A protein surface that mixes aromatic rings with charged groups sets a binder two tasks at once: to cover the nonpolar faces, and to give any charge it buries a substitute for the water displaced. The site studied here, on a ferric uptake regulator family protein from Enterobacterales, was such a surface, and the binder was a nanobody. None of these nanobodies was made or assayed, so all structures and binding effects are computed predictions.

Target sequence: MMLTRKRMRQTVPRQYVINVMENNKNKFLQVTEIYSLMKESHKIALSVIYRVTRDLYTAGILERRWNEYNGRLTYRLIDTMK

Starting nanobody: QVQLQESGGGLVQAGGSLRLSCAASGRTSSIFRVGWFRQAPGKEREFVAAVLVSDGSSYNADSVKGRFTISRDNAKNTVSLQMNSLKPEDTAVYYCAAESEDNESYYGWQYWGQGTQVTVSS

Co-folded model of the target and the binder:
Amino acid sequence: MMLTRKRMRQTVPRQYVINVMENNKNKFLQVTEIYSLMKESHKIALSVIYRVTRDLYTAGILERRWNEYNGRLTYRLIDTMK
Amino acid sequence: QVQLQESGGGLVQAGGSLRLSCAASGRTSSIFRVGWFRQAPGKEREFVAAVLVSDGSSYNADSVKGRFTISRDNAKNTVSLQMNSLKPEDTAVYYCAAESEDNESYYGWQYWGQGTQVTVSS
């Protein structure tokens, strides 16, 4: 995980989001679902997870899909090896 | 700290068009998503369309896909909903809504306009 640490700024919230997404590779997750799956870091605010998922999408690490019922975004790791 | 003002509602015949606008004022710099919902009498409020501030990408609910287009003007802090091929079942109060990054908790759309009536006669 060292390649882009300085440019992407490897923070605890970012690493926790990546870990959740790696453990749930085949699911599109809403921000609230990501929050729930990060049990050991309940202090992380939803707004932080919002920004982290947006940044990871912009960086090409996550893909996204709209929820058709509420207009919210869901995210999944881009898996180029599958 | 964000105020939303809809405009452009009215009466139109089936097959016609209307353009709704939503103007945002106040602390708008943290708004990342703007959308439209509608509520017909006796029905629950339903999602219509949304657009992202960051890249202008948008999504329409299936019920309006191909007929409605949401767009954003960054310079004016406005979002528009172009409604074409209107049907009587599109009759509703249309609400502009916005979501902001500065909210301490995530629960969806935090700011709402007062609504604008759209009536489509057959």

Residues are numbered sequentially along each chain, without an antibody numbering scheme. On the target, helices supplied Thr32, Tyr35, Lys39, Leu46, Ser47 and Tyr50. Beside them, strands carried Arg64, Trp66, Gly71, Arg72 and Leu73, with a loop running from Glu68 to Asn70. The nanobody met the helices mainly with CDR3, the third of its binding loops, and the strands mainly with CDR2, while CDR1 reached both. Every mutation was made in the nanobody, and each mutant was built from and compared with the best design so far.

The first mutant had isoleucine in place of Glu99, arginine in place of Tyr106 and phenylalanine in place of Tyr107, all in CDR3, and was a poorer predicted binder. Glu99 had hydrogen-bonded to the target's Tyr50, which isoleucine's side chain cannot do. Tyr106 had lain against the target's Thr32, Leu46, Tyr50 and Arg72, and both it and the backbone of Tyr107 had hydrogen-bonded to Arg72. The mutant had no reliable pose, so repulsion between the new arginine and Arg72 was only a possible cause.

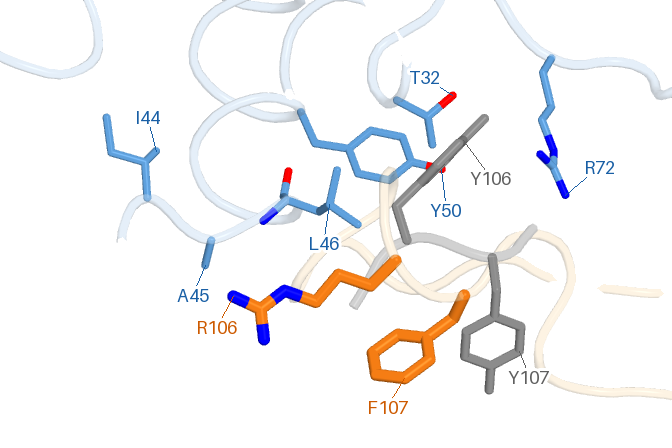
Arginine in place of Tyr106 and phenylalanine in place of Tyr107, overlaid on the earlier pose near the target's Thr32, Leu46, Tyr50 and Arg72, with old side chains gray, new ones orange and target residues blue. Only one of the repeated predictions is pictured each time, with dashes for its possible hydrogen bonds; some don't hold up in repeat predictions, and the text doesn't count them.

Lysine in place of Leu52 in CDR2, with tyrosine in place of Ser105 and phenylalanine in place of Tyr106 in CDR3, was strongly disfavored by the calculation. Leu52 had covered the target's Trp66 and Leu73, a nonpolar patch ill suited to a charge. Phenylalanine lacked the hydroxyl of Tyr106, and the new tyrosine added bulk where serine had only grazed the target's Leu46. No dependable model emerged to separate these effects.

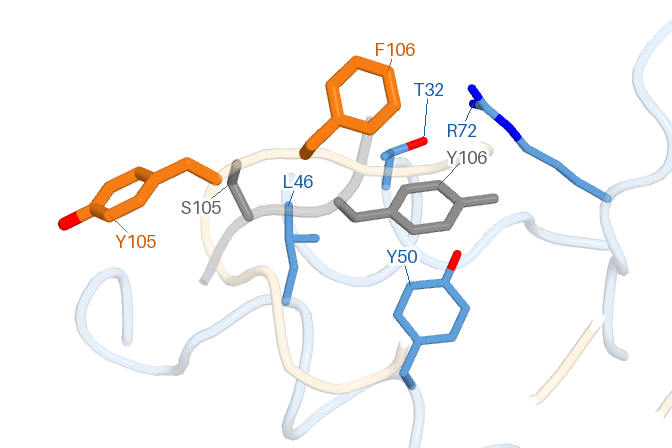
Phenylalanine in place of Tyr106 and tyrosine in place of Ser105, overlaid on the earlier pose near the target's Thr32, Leu46, Tyr50 and Arg72.

Tryptophan in place of Leu52, leucine in place of Tyr59 and aspartate in place of Tyr106 were together predicted to destabilize the complex greatly. Both CDR2 residues, Leu52 and Tyr59, had rested on the target's Trp66, and one grew while the other shrank. Aspartate might have complemented the target's Arg72 but could not replace a ring's broad contact. The binding geometry was left uncertain.

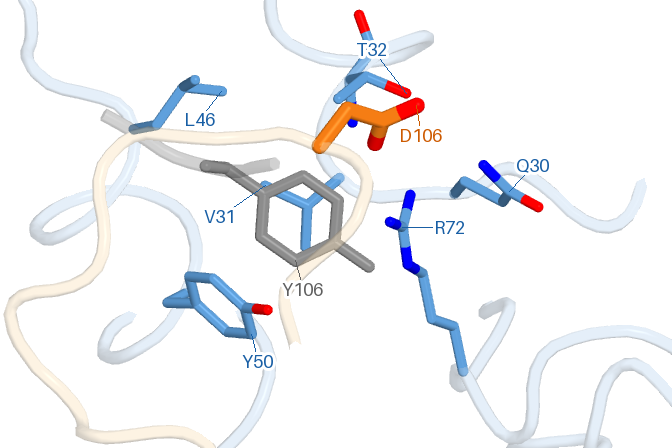
Aspartate in place of Tyr106, overlaid on the earlier pose near the target's Thr32, Leu46, Tyr50 and Arg72.

A mutant with valine in place of Leu52, serine in place of Tyr59 and arginine in place of Tyr107 was a much poorer predicted binder. It could not be placed reliably. The two smaller side chains probably uncovered the target's Trp66, and the third mutation put a positive charge on a residue whose backbone had bonded to the target's Arg72.

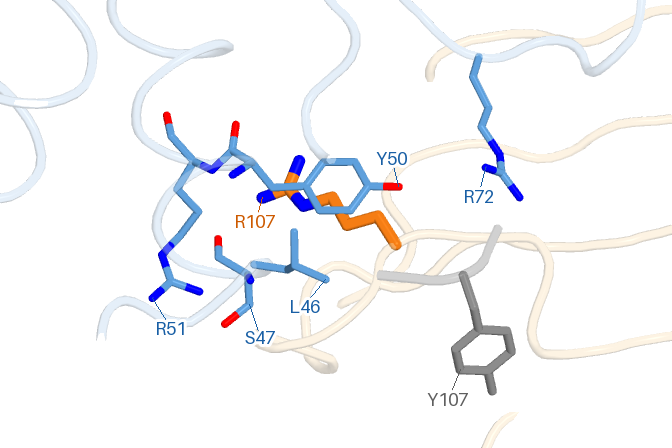
Arginine in place of Tyr107, overlaid on the earlier pose near the target's Leu46, Tyr50 and Arg72.

Glutamate in place of Ala50, alone, was expected to hurt. The methyl group of this CDR2 residue had sat against the target's Trp66. Although the mutant's pose was unresolved, the likely difficulty was fitting a longer, water-loving side chain into a small space beside an indole ring.

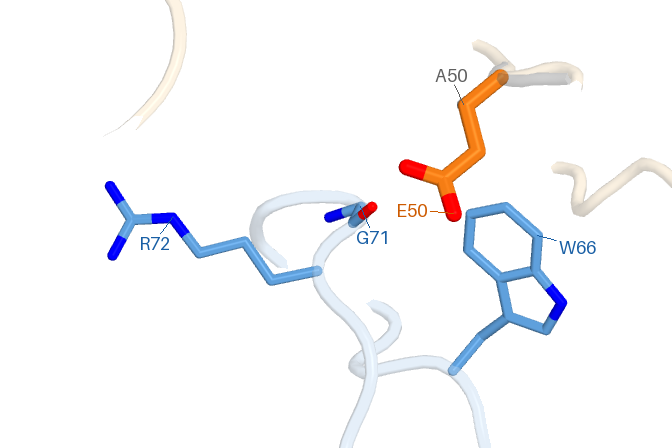
Glutamate in place of Ala50, overlaid on the earlier pose near the target's Trp66, Gly71 and Arg72.

With leucine in place of Tyr59 as its only mutation, the nanobody was disfavored by the calculation. The tyrosine had spanned the target's Trp66 and Glu68, and no trustworthy arrangement was found without it. Nonpolar character alone was apparently not enough, perhaps because leucine lacks tyrosine's reach and flat face.

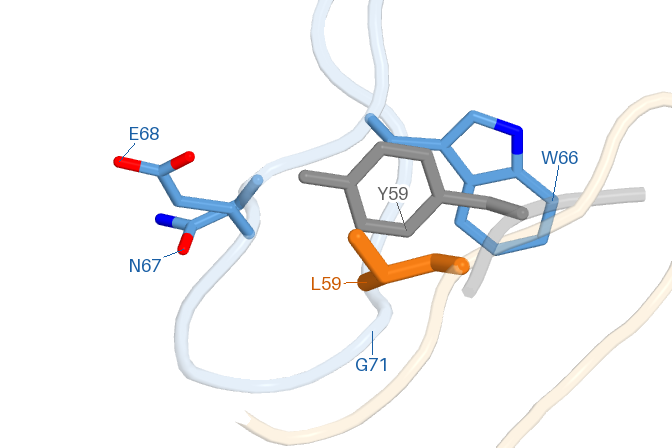
Leucine in place of Tyr59, with the target's Trp66, Asn67, Glu68 and Gly71.

Arginine in place of Asp55 and threonine in place of Tyr106 were expected to hurt badly. Asp55, in CDR2, had formed a salt bridge with the target's Arg64, so the mutation would have exchanged attraction for repulsion. Threonine also removed the ring beside the target's Leu46 and Tyr50. Either change could have explained the failure to find a clear pose.

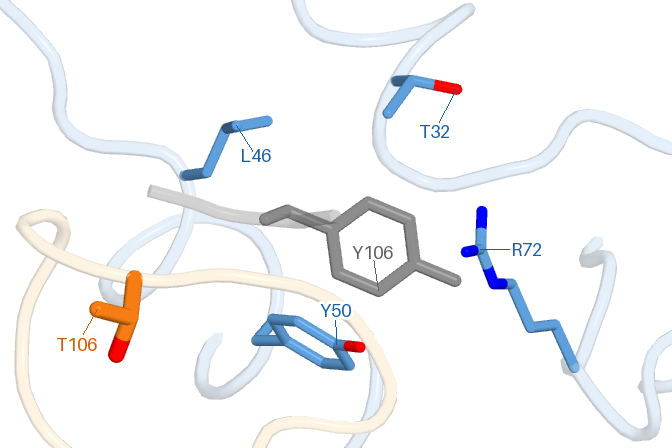
Threonine in place of Tyr106, overlaid on the earlier pose near the target's Thr32, Leu46, Tyr50 and Arg72.

The combination of alanine in place of Asp55, threonine in place of Tyr106 and tryptophan in place of Tyr107 was predicted to destabilize the complex, and its pose was again uncertain. Alanine gave up the salt bridge to the target's Arg64 without adding a like charge. That may have been why the penalty was milder than in the preceding mutant, although the tryptophan could also have contributed.

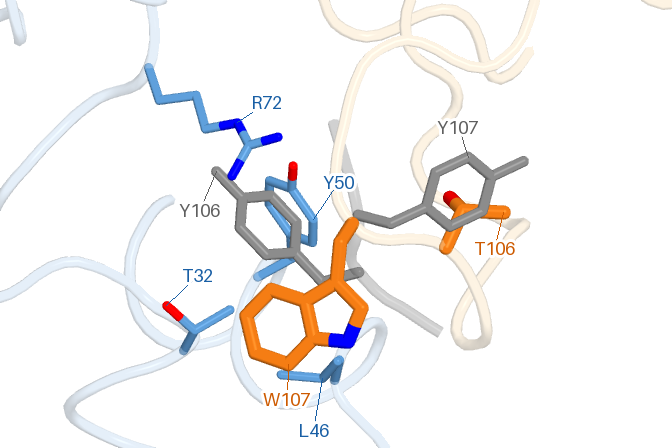
Threonine in place of Tyr106 and tryptophan in place of Tyr107, overlaid on the earlier pose near the target's Thr32, Leu46, Tyr50 and Arg72.

Methionine in place of Glu101 and tyrosine in place of Trp109, both in CDR3, were favored by the calculation, and this mutant became the best design so far. Glu101 had only brushed the target's Ser47 and Arg51, whereas methionine settled against its Tyr50. Tyr109 kept tryptophan's hydrogen bond to the backbone of the target's Asn70 but lost the close contact with Gly71, and the nanobody's Ala50 eased away from Trp66. Better coverage of Tyr50 was a plausible benefit, but neither mutation was examined alone.

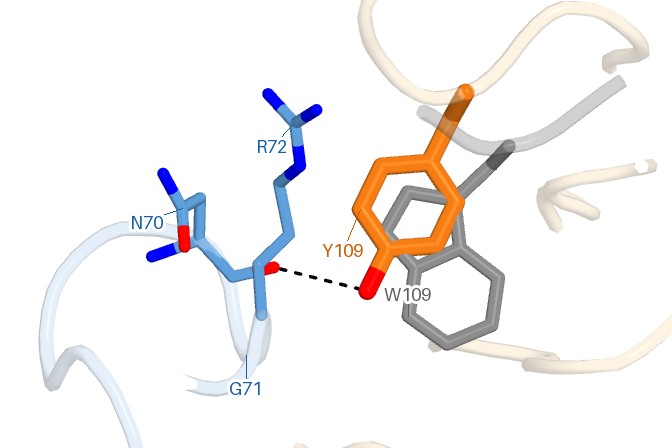
Tyrosine in place of Trp109, with the target's Asn70, Gly71 and Arg72.

In CDR2, leucine in place of Asp55, arginine in place of Ser57 and leucine in place of Ser58 made a far poorer predicted binder. Asp55 and Ser57 had held the target's Arg64 by a salt bridge and a hydrogen bond, while Ser58 lay at the fringe of its Trp66. No credible pose remained, probably because Arg64 lost both partners and gained a positive neighbor.

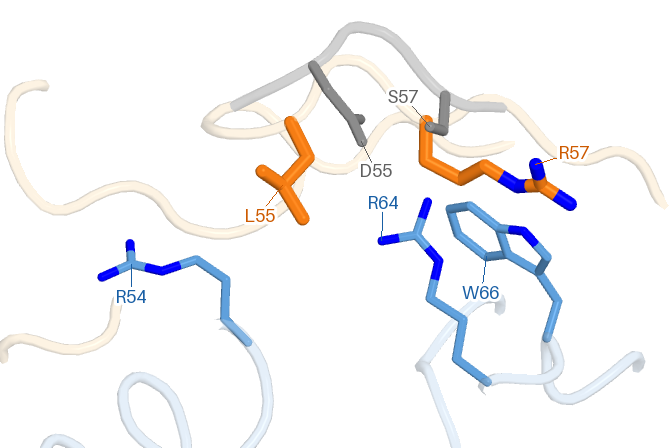
Arginine in place of Ser57 and leucine in place of Asp55, overlaid on the earlier pose near the target's Arg54, Arg64 and Trp66.

Valine in place of Leu52 with phenylalanine in place of Tyr59 was heavily disfavored by the calculation. These conservative mutations trimmed a carbon from the residue covering the target's Trp66 and Leu73, and a hydroxyl from the one beside its Trp66 and Glu68. The result suggested a demand for close fit, but without a firm pose it was unclear which loss mattered.

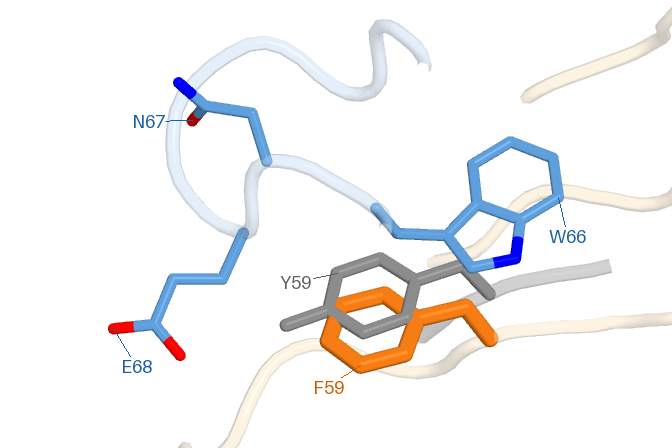
Phenylalanine in place of Tyr59, with the target's Trp66, Asn67 and Glu68.

Serine in place of Ala50 and alanine in place of Ser57 were predicted to destabilize the complex severely. One added a hydroxyl where alanine had lightly touched the target's Trp66 and Gly71, and the other removed the hydroxyl that bonded to its Arg64. The model was inconclusive, but each side chain seemed to have the wrong polarity for its surroundings.

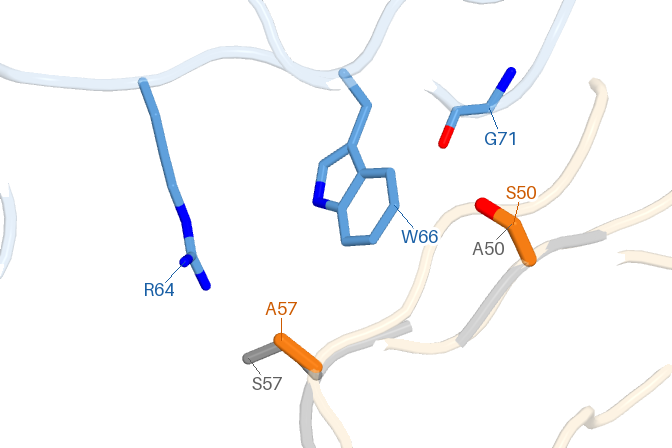
Alanine in place of Ser57 and serine in place of Ala50, overlaid on the earlier pose near the target's Arg64, Trp66 and Gly71.

On its own, arginine in place of Ser57 was expected to hurt greatly. Serine's small hydroxyl could accept a hydrogen bond from the target's Arg64, whereas arginine offered donors, bulk and a like charge. This mismatch was the probable reason that no settled pose was found.

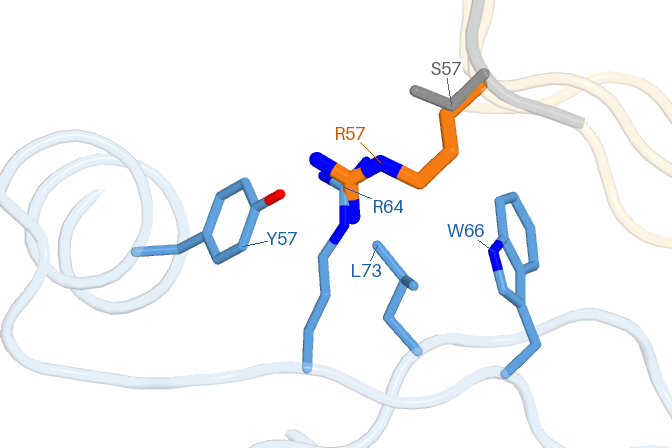
Arginine in place of Ser57, overlaid on the earlier pose near the target's Tyr57, Arg64, Trp66 and Leu73.

Glutamate in place of Asp55 and phenylalanine in place of Tyr107 left predicted binding essentially unchanged, and were not carried forward. The longer acid preserved the salt bridge with the target's Arg64. Tyr107 by this stage lay against the target's Thr32 and Leu46, and phenylalanine kept those contacts while also reaching Tyr35. Retaining the charge and the ring appeared to be sufficient.

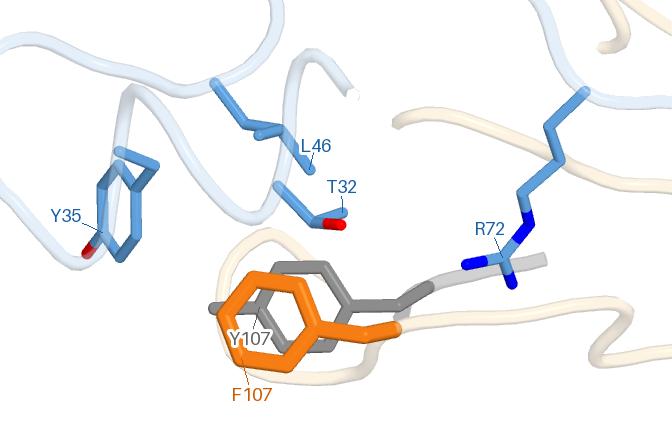
Phenylalanine in place of Tyr107, with the target's Thr32, Tyr35, Leu46 and Arg72.

The mutant carrying isoleucine in place of Ser57, serine in place of Tyr59 and valine in place of Glu104 was a much poorer predicted binder. It gave up the side chains that had hydrogen-bonded to the target's Arg64 and, from CDR3, to its Ser47, along with the ring beside its Trp66. With the pose in doubt, no single loss could be blamed.

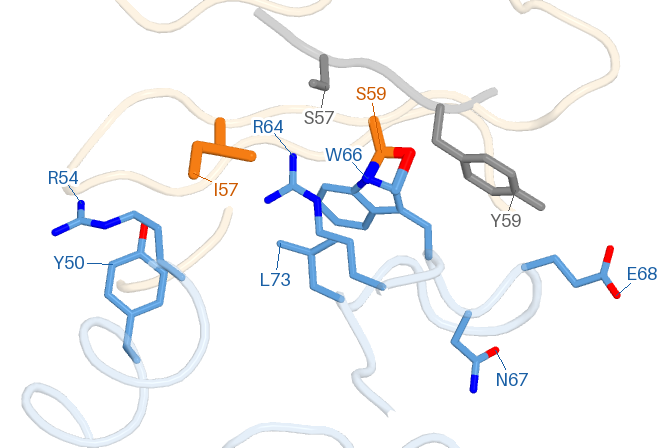
Serine in place of Tyr59 and isoleucine in place of Ser57, with the target's Arg64, Trp66, Glu68 and Leu73.

Threonine in place of Arg33, in CDR1, was predicted to stabilize the complex greatly, and gave a new best design so far. Arg33 had pressed against the target's Arg72, positive charge beside positive charge, whereas threonine nestled against its Trp66. The nanobody's Phe32 gained contact with the target's Leu73, Ala50 returned to Trp66, and Met101 formed a backbone-to-backbone hydrogen bond with the target's Ser47. Tyr109 lost its bond to the target's Asn70. Removing a bulky, repelling side chain had probably let the surfaces fit more closely.

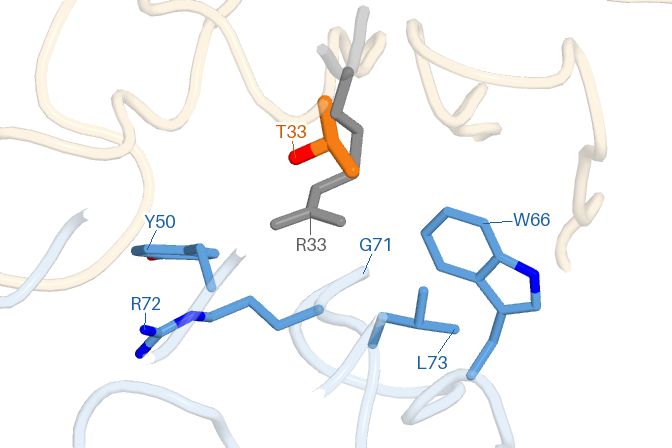
Threonine in place of Arg33, with the target's Tyr50, Trp66, Gly71, Arg72 and Leu73.

Valine in place of Ser58 and isoleucine in place of Asn103 were neither favored nor disfavored by the calculation, and were not retained. Before and after, position 58 in CDR2 only skimmed the target's Trp66, as position 103 in CDR3 did its Leu46. Elsewhere, the nanobody's Glu99 and Ser105 gained contacts with the target's Arg72, while Glu104 let go of the target's Leu46 and Tyr107 of its Thr32. These shifts may have canceled out.

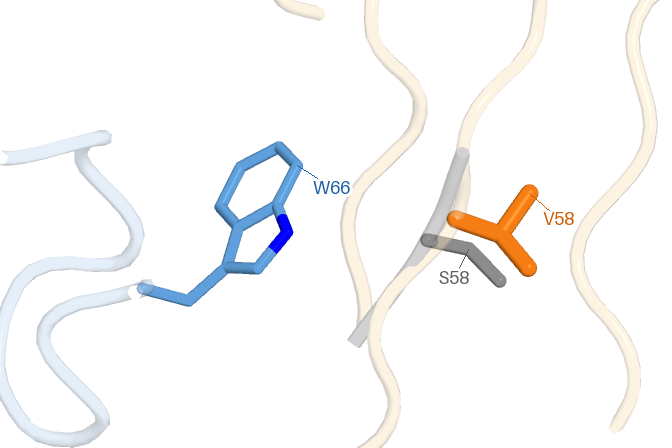
Valine in place of Ser58, with the target's Trp66.

Glutamate in place of Met101, asparagine in place of Ser105 and histidine in place of Gln110, all in CDR3, were expected to help, and were carried forward. The restored glutamate kept methionine's contact with the target's Tyr50 and the backbone bond to its Ser47, so neither required methionine. Positions 105 and 110 had no persistent contact with the target before or after. The contacts therefore did not explain the gain, although a negative charge might have suited this arginine-rich surface.

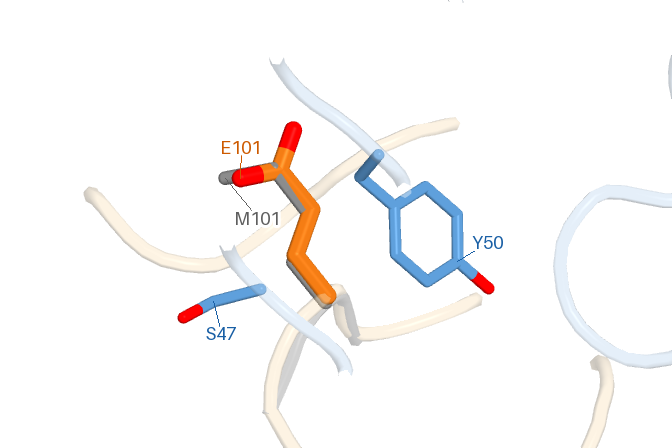
Glutamate in place of Met101, with the target's Ser47 and Tyr50.

With asparagine in place of Asp55 and lysine in place of Tyr109, the nanobody became a far poorer predicted binder. Asparagine resembled aspartate in shape but lacked the charge that paired with the target's Arg64. Tyr109 had hydrogen-bonded to the backbone of the target's Gly71 and leaned on Gly71 and Arg72, where lysine would have brought a like charge. Both were plausible causes, and no reliable pose was available to distinguish them.

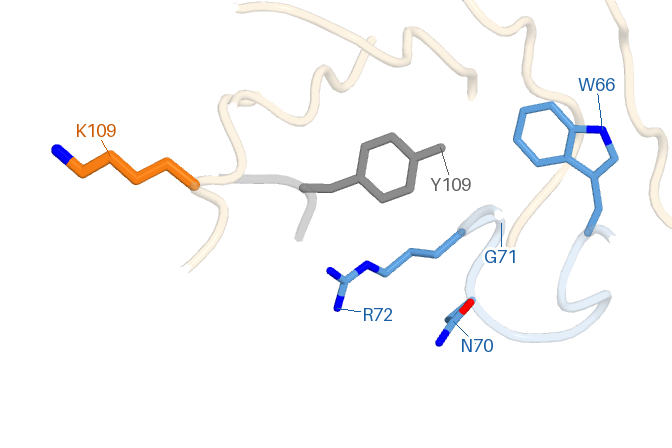
Lysine in place of Tyr109, overlaid on the earlier pose near the target's Trp66, Asn70, Gly71 and Arg72.

The best design overall thus had threonine in place of Arg33, asparagine in place of Ser105, tyrosine in place of Trp109 and histidine in place of Gln110, with position 101 back at its original glutamate. It was a far better predicted binder than the starting nanobody, and its interface was modelled with confidence.

Final nanobody: QVQLQESGGGLVQAGGSLRLSCAASGRTSSIFTVGWFRQAPGKEREFVAAVLVSDGSSYNADSVKGRFTISRDNAKNTVSLQMNSLKPEDTAVYYCAAESEDNENYYGYHYWGQGTQVTVSS

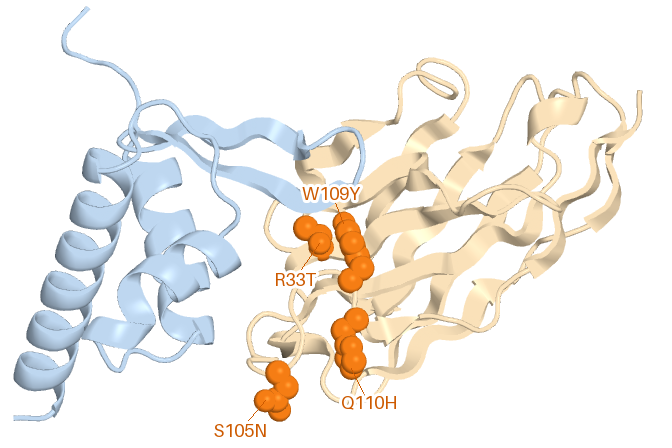
The whole final complex, with the target pale blue, the nanobody pale orange and the side chains that differ from the start as orange spheres.

What the predictions favored on this target was, first, a closely fitted cover for its Trp66 and Leu73. The nanobody supplied it with small side chains at Thr33 and Ala50, an aliphatic one at Leu52, and rings at Phe32 and Tyr59. Second, they favored acids and hydrogen-bond acceptors opposite the target's arginines: aspartate or glutamate at position 55 and serine at 57 for Arg64, and Glu99, which ended up pairing with Arg72 while bonding to Tyr50.

Around this core, the favored design anchored CDR3 to the target's backbone, with Glu101 bonding to Ser47, Glu104 to Leu46 and Tyr109 to Gly71. An aromatic ring at position 107 covered the target's Thr32 and Tyr35, and as tyrosine it also bonded to Lys39. The framework's Phe47 lay against the target's Asn70 and Gly71. Tyr106 was retained but was no longer among the main contacts.

The predictions argued against placing positive charge near the target's Arg64 or Arg72, most clearly at nanobody positions 57 and 33. They also disfavored glutamate at 50 and leucine at 59, and gave no reward for added hydrophobicity at the peripheral positions 58 and 103. Every mutant that replaced Leu52 or removed the acid at 55 was a poorer predicted binder, although those mutations always came with others.